# Nanobody mutations against a UPF0223 protein

An asparagine sits amid the helical site considered here, surrounded by hydrophobic side chains and charges of both signs. It belongs to the target, the UPF0223 protein GCM10011409_45790 from Bacillota.

Target sequence: MNYHYPIDETWSKEEIVDVVNFFTMIERAYEKNAKSNDIMLAYKRFKQIVPSKSEEKKLFSDFEKASGYSSYHVVKQAKENDRLIRMKKSSS

Starting nanobody (VHH): EVQLVESGGGLVQPGRSLTLSCAASGFTVSDYLLGWYRQAPGKQRELVAAIANGVTLYADSVKGRFTISRDNAKNSIYLQMNSLRPEDTALYYCAASPYINAEGYWGQGTQVTVSS

Structure prediction before any mutation:
Amino acid sequence: MNYHYPIDETWSKEEIVDVVNFFTMIERAYEKNAKSNDIMLAYKRFKQIVPSKSEEKKLFSDFEKASGYSSYHVVKQAKENDRLIRMKKSSS
Amino acid sequence: EVQLVESGGGLVQPGRSLTLSCAASGFTVSDYLLGWYRQAPGKQRELVAAIANGVTLYADSVKGRFTISRDNAKNSIYLQMNSLRPEDTALYYCAASPYINAEGYWGQGTQVTVSS
Repeated sequence: MNYHYPIDETWSKEEIVDVVNFFTMIERAYEKNAKSNDIMLAYKRFKQIVPSKSEEKKLFSDFEKASGYSSYHVVKQAKENDRLIRMKKSSS
Repeated sequence: EVQLVESGGGLVQPGRSLTLSCAASGFTVSDYLLGWYRQAPGKQRELVAAIANGVTLYADSVKGRFTISRDNAKNSIYLQMNSLRPEDTALYYCAASPYINAEGYWGQGTQVTVSS
């Protein structure tokens, strides 16, 4: 892995760990698979830490620039009640 | 299915050390937030230490004395507990969860008793 998770240094260590775990689940959805419920619970916590939609979009954009993975599409798939989320990588 | 099995608990004197182990099956430990929690009689369960993808967190009461580690080859996490005190007496649980203190997969617990 040659990218960094987007982290805000103003977060507590607990908040940082929880956000890192959220992005780890996004990563897992592309590289392996992830349970919809696990993604949604991690996202619920992420929204407690980052309630602002504009800040969420910035963090999702930063992670996508670094990793190539769309957090938006993973969360969207998990909301649509799939039991196991396995994302298909785009060709680029 | 997902299982977490703790081991390594016991009765020890104050100032001594113990190593707790948590063996995982049904998932890969590097893919999840894993943590050690403890609950003493009559108290709420509290986080002791957590690890997510190389980032670690410790409760203030154990910082500098306890160390969480992960062994991906054995699909396990460990808690090295040094300089044990009577107030560390508790049932210690290993858990995999989507965030700290969330519902998730929990082991049965291993008892640690620190008494002279």

All structures and binding effects here come from computation, not experiment. Numbering runs sequentially along each chain, without an antibody scheme.

That asparagine, target N21, hydrogen-bonds to the binder's backbone at L33 in the CDR1 loop and P98 in CDR3. Each round makes one mutation in the incumbent, the best design so far.

## Round 1

What does I to L at position 100, in CDR3, do?

Prediction: The mutation is predicted to be neutral, and the incumbent stays. Leucine keeps isoleucine's packing against target E14, V17 and D18 and its backbone hydrogen bond to D18, so either branching pattern seems to fit.

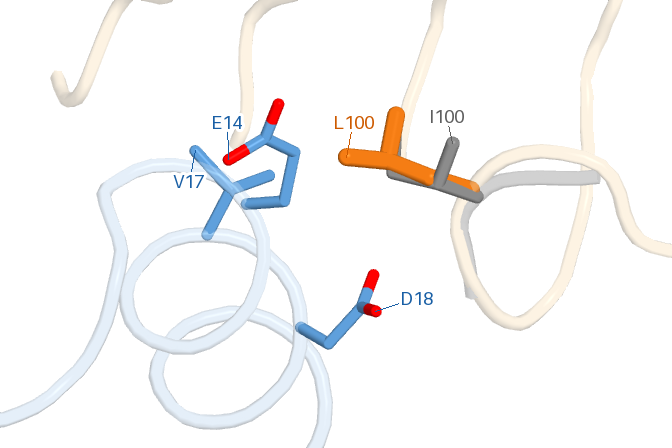
I to L at position 100, with the old side chain gray, the new one orange and target E14, V17 and D18 blue. Here and below, any dashes link polar atoms that lie close in one sampled model; the text follows the consensus of the predictions, so the two can differ.

## Round 2

How does P to D at position 98, in CDR3, fare?

Prediction: Predicted affinity decreases sharply. Proline rests against target L41 and bonds through its backbone to N21, whereas the variant has no reliable placement. Aspartate may loosen the loop and bring an unwelcome charge near target D38.

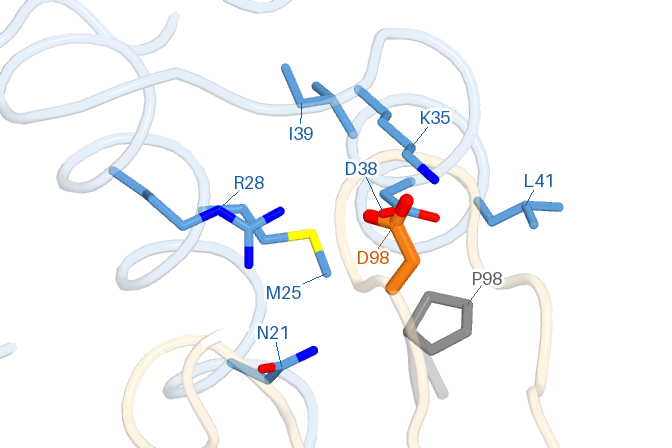
P to D at position 98, overlaid on the incumbent's pose, with target N21, M25, D38 and L41.

## Round 3

What follows from L to R at position 57, in CDR2?

Prediction: It is expected to reduce affinity greatly. Leucine lies against target K13 and E14, and with arginine the binding mode becomes uncertain. Although arginine could pair with E14, this spot may favor packing along those residues' hydrocarbon stems.

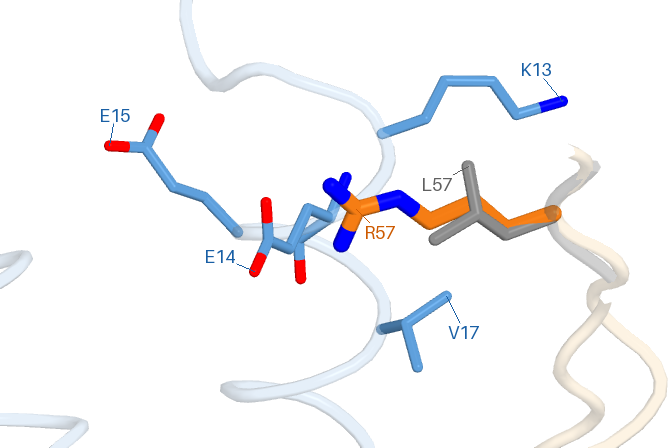
L to R at position 57, overlaid on the incumbent's pose, with target K13, E14 and V17.

## Round 4

What about L to E at position 33, in CDR1?

Prediction: The variant is far inferior by the score. Leucine covers target V17 and N21, while glutamate yields no dependable complex. Burying a carboxylate against valine, near acidic target D18, is probably costly.

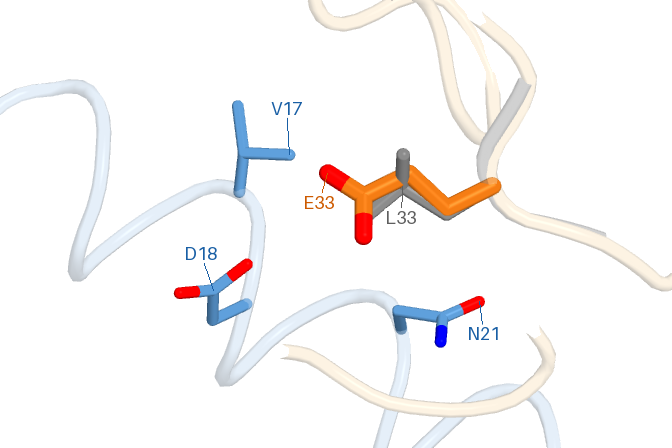
L to E at position 33, overlaid on the incumbent's pose, with target V17, D18 and N21.

## Round 5

How does Y to D at position 99, in CDR3, compare?

Prediction: It is predicted to be strongly deleterious. Tyrosine spans target D18, L41 and R45, and the variant cannot be placed with confidence. Aspartate might attract R45, but presumably cannot replace the ring's broad surface.

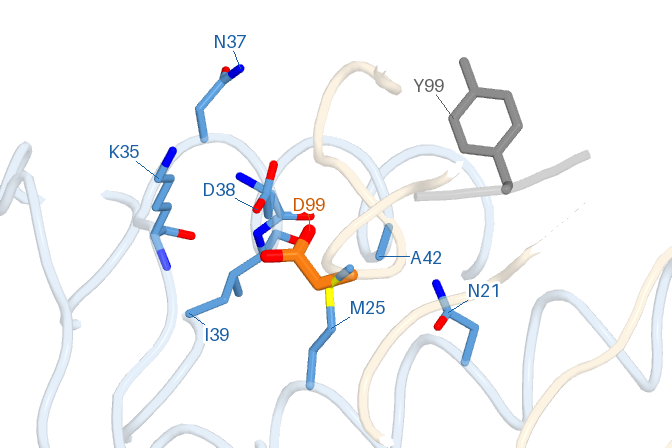
Y to D at position 99, overlaid on the incumbent's pose, with target N21, M25, D38 and A42.

## Round 6

What happens with I to K at position 100?

Prediction: Predicted affinity decreases steeply. Isoleucine's contacts with target E14, V17 and D18 give way to an uncertain pose. Given that leucine is tolerated, the position appears to need hydrophobic packing despite the acids nearby.

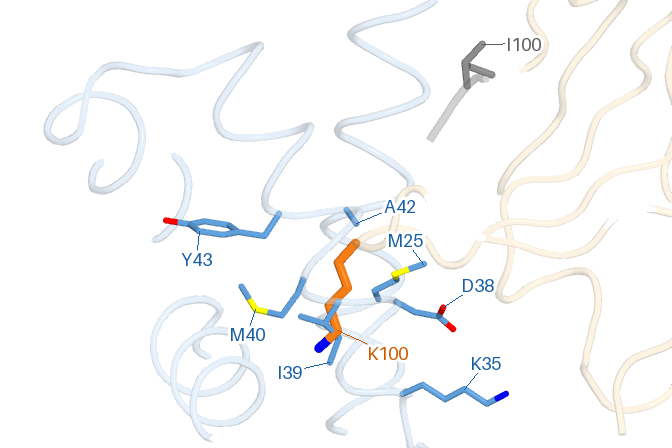
I to K at position 100, overlaid on the incumbent's pose, with target M25, D38 and A42.

## Round 7

What is the effect of N to A at position 53, in CDR2?

Prediction: It is expected to enhance affinity, and A53 joins the incumbent. Alanine still touches target Y5 but gives up asparagine's hydrogen bond to it, and binder Y32 loses its bond to target D38. A small nonpolar group may be cheaper to bury than an amide, even a hydrogen-bonded one.

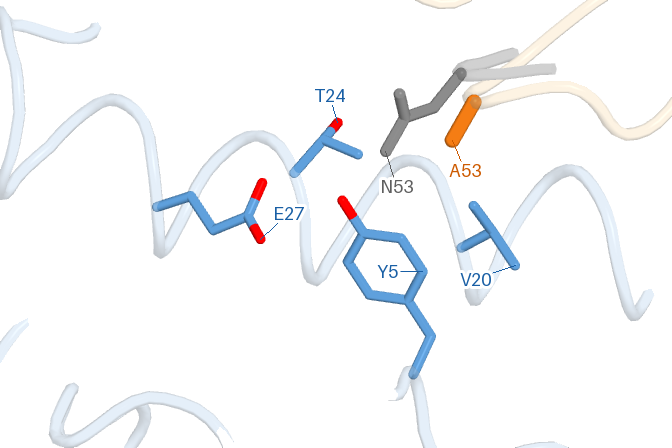
N to A at position 53, with target Y5, V20 and T24.

## Round 8

Where does S to T at position 97, in CDR3, rank?

Prediction: The variant is superior by the score and becomes the incumbent. Both residues only graze target N21, so contacts do not explain the gain. Threonine's branched side chain might steady the loop.

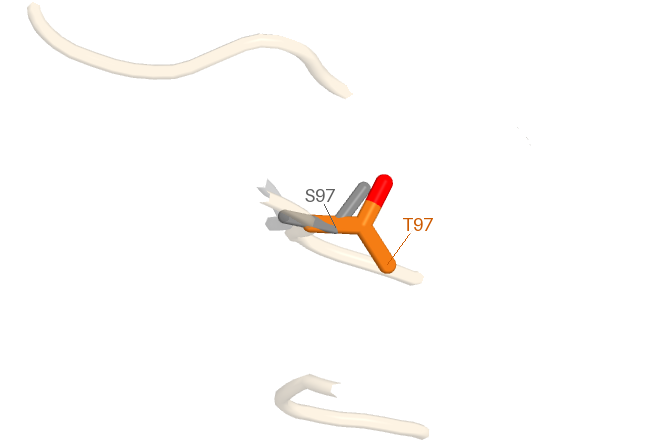
S to T at position 97, with no target residue close enough to draw.

## Round 9

What does L to N at position 34, in CDR1, do?

Prediction: Predicted affinity increases, and N34 is carried forward. Neither residue holds a lasting contact with the target, so the effect is probably indirect. Binder D31 gains a salt bridge to target R28, while binder Y32 shifts its packing from R28 to target M25 and D38, suggesting that CDR1 settles differently.

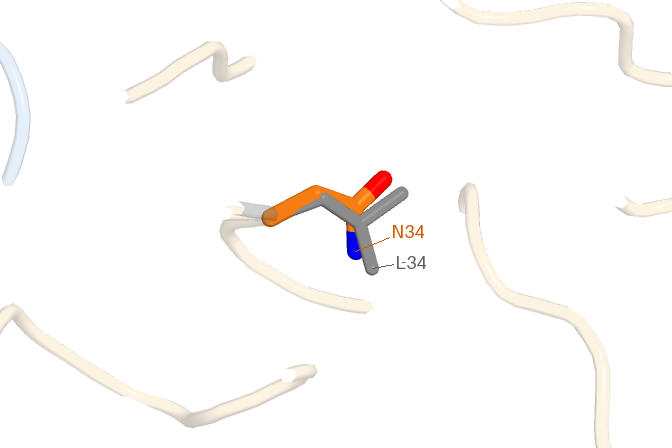
L to N at position 34, with no target residue near enough to show.

## Round 10

How does V to I at position 55, in CDR2, fare?

Prediction: Predicted affinity is about unchanged, so V55 stays. Valine touches target V17 and V20, isoleucine only V20, and binder D31 loses a backbone hydrogen bond to target R28. The extra carbon brings no evident advantage.

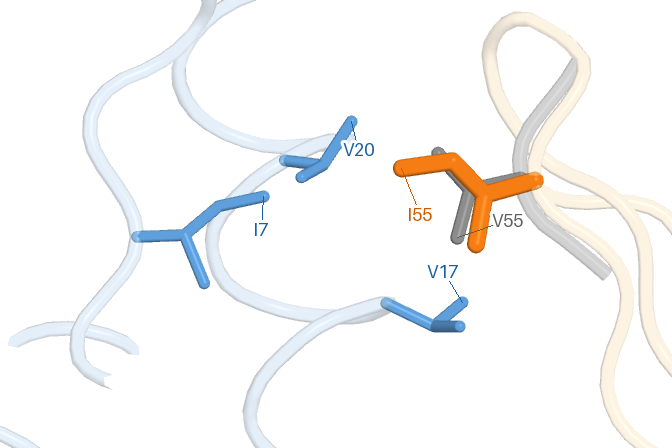
V to I at position 55, with target I7, V17 and V20.

## Round 11

What follows from L to A at position 33?

Prediction: It is expected to reduce affinity severely. Leucine's packing against target V17 and N21 disappears, as does its backbone bond to N21, and the binder adopts another pose. A methyl group seems too small to anchor the loop.

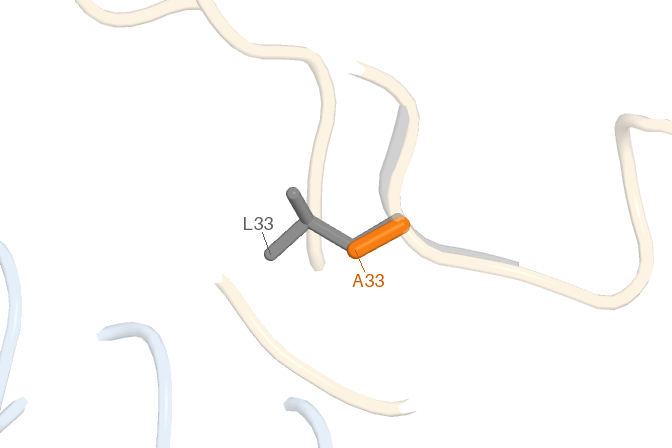
L to A at position 33, with the old binder overlaid on the new pose and no target residue in range.

## Round 12

What about P to N at position 98?

Prediction: The variant is inferior by the score. Proline by now contacts target M25, D38, L41 and A42. Asparagine keeps the backbone bond to N21 and adds a hydrogen bond to D38, but loses A42. Binder Y32 also leaves target M25, and binder Y105 loses its hydrogen bond to target K35. The new bond apparently cannot repay these losses.

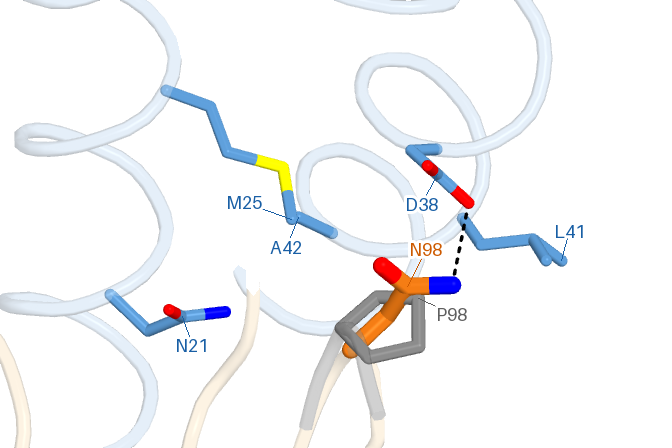
P to N at position 98, with target N21, M25, D38, L41 and A42.

## Round 13

How does Y fare there, with P to Y at position 98?

Prediction: It is predicted to be highly deleterious. Tyrosine also bonds to target N21 and D38, but loses M25 and A42. Binder Y32, Y99 and Y105 lose contacts with target D38, L41 and K35, respectively. All the replacements tried suggest that proline's compact, rigid ring helps position its neighbors.

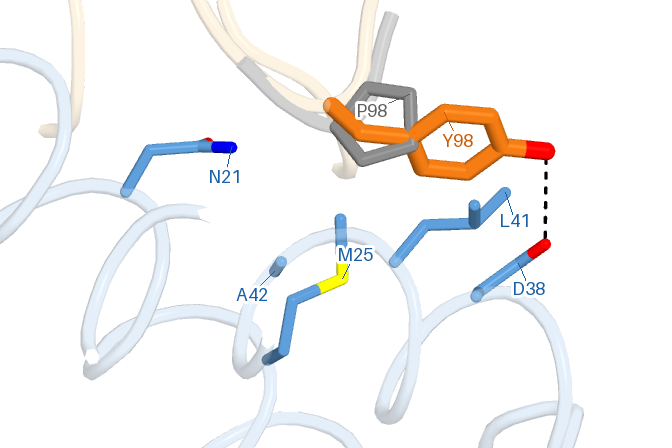
P to Y at position 98, with target N21, M25, D38, L41 and A42.

## Round 14

What is the effect of L to M at position 33?

Prediction: Predicted affinity decreases. Methionine keeps the packing against target V17 and N21 and the backbone bond, so contacts alone give no explanation. Its flexible chain may fit less snugly than branched leucine.

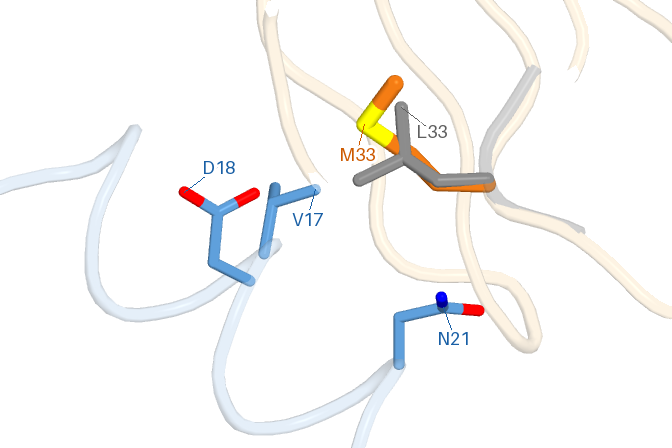
L to M at position 33, with target V17, D18 and N21.

## Round 15

Where does A to V at position 52, in CDR2, rank?

Prediction: It is roughly level by the score, and A52 remains. Alanine only brushes target V17, V20 and N21, whereas valine sits against them. There seems to be room here, but little reward for filling it, perhaps because binder L57 loses contact with V17.

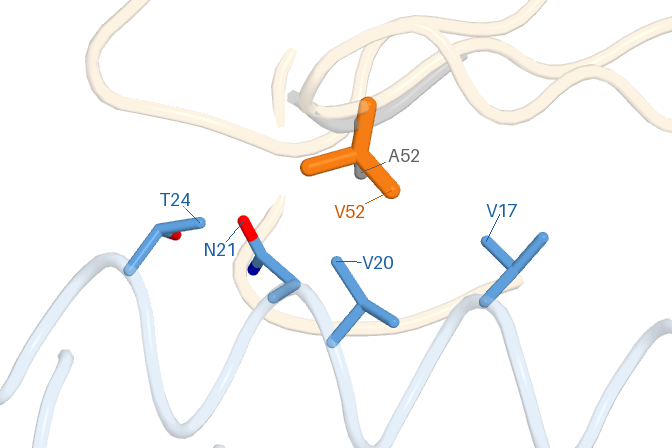
A to V at position 52, with target V17, V20 and N21.

## Round 16

What does Y to F at position 99 do?

Prediction: It is predicted to be neutral, and the incumbent keeps Y99. Phenylalanine meets the same target residues, D18, L41 and R45, which suggests that the ring matters and the hydroxyl is dispensable.

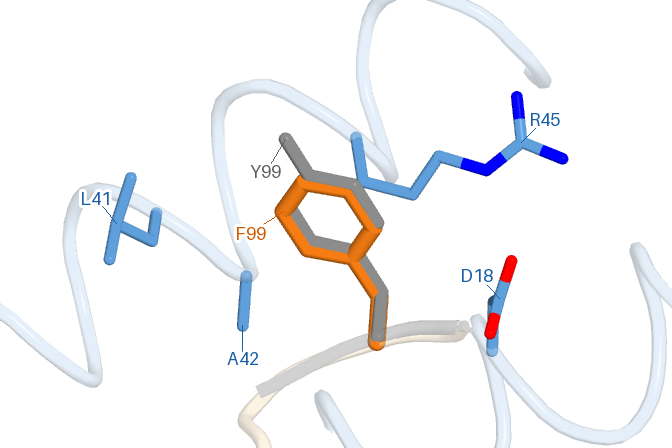
Y to F at position 99, with target D18, L41 and R45.

## Round 17

How does Y to W at position 99 compare?

Prediction: It is expected to reduce affinity greatly. Tryptophan still reaches target D18, L41 and R45, but binder Y32, P98 and Y105 lose contacts with target M25, A42 and K35, respectively. The larger ring may pry the neighboring interface apart.

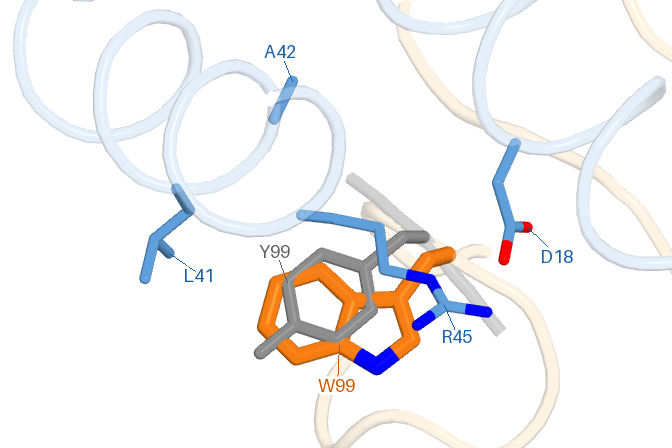
Y to W at position 99, with target D18, L41, A42 and R45.

## Round 18

What happens with A to W at position 53?

Prediction: Predicted affinity decreases, so A53 stays. Both residues touch target Y5, leaving the loss unexplained by contacts. Since alanine also outranks asparagine, a small side chain probably suits this position.

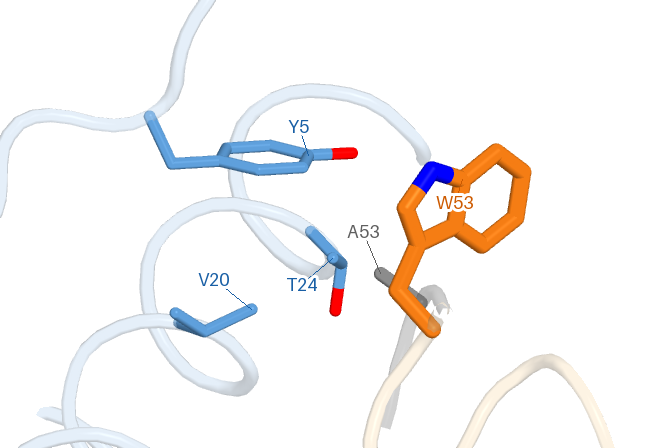
A to W at position 53, with target Y5, V20 and T24.

## What the target wants

The best design combines N to A at position 53, S to T at position 97 and L to N at position 34. It is far superior to the start by the score, and its interface is confidently modelled.

Final sequence: EVQLVESGGGLVQPGRSLTLSCAASGFTVSDYLNGWYRQAPGKQRELVAAIAAGVTLYADSVKGRFTISRDNAKNSIYLQMNSLRPEDTALYYCAATPYINAEGYWGQGTQVTVSS

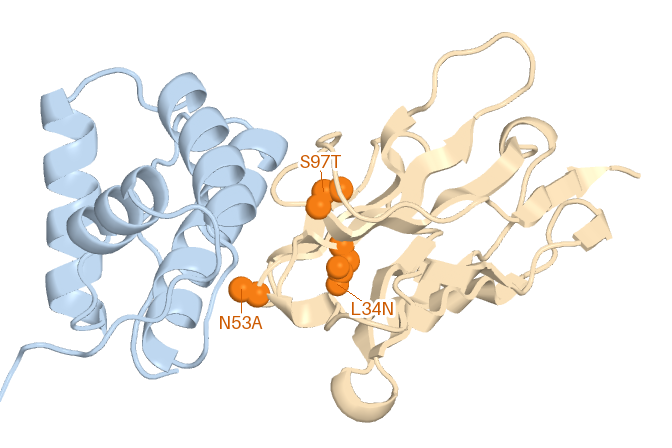
The final complex, with the target pale blue, the binder pale orange and side chains that differ from the start as orange spheres.

The predictions favor close-fitting, largely nonpolar side chains around target V17, N21 and L41. On the binder, that means leucine at 33 and 57, proline at 98, tyrosine or phenylalanine at 99, and isoleucine or leucine at 100. They also favor small alanine at 53, plus N34 and T97, which seem to act indirectly. Binder D31, Y32 and Y105 supply polar contacts, although no round tests them.

By these predictions, a binder should avoid the charges tried at 33, 57 and 98 to 100, even where an opposite target charge lies nearby. It should also avoid a smaller or more flexible side chain at 33, trading P98 for an extra hydrogen bond, and tryptophan's bulk at 53 or 99.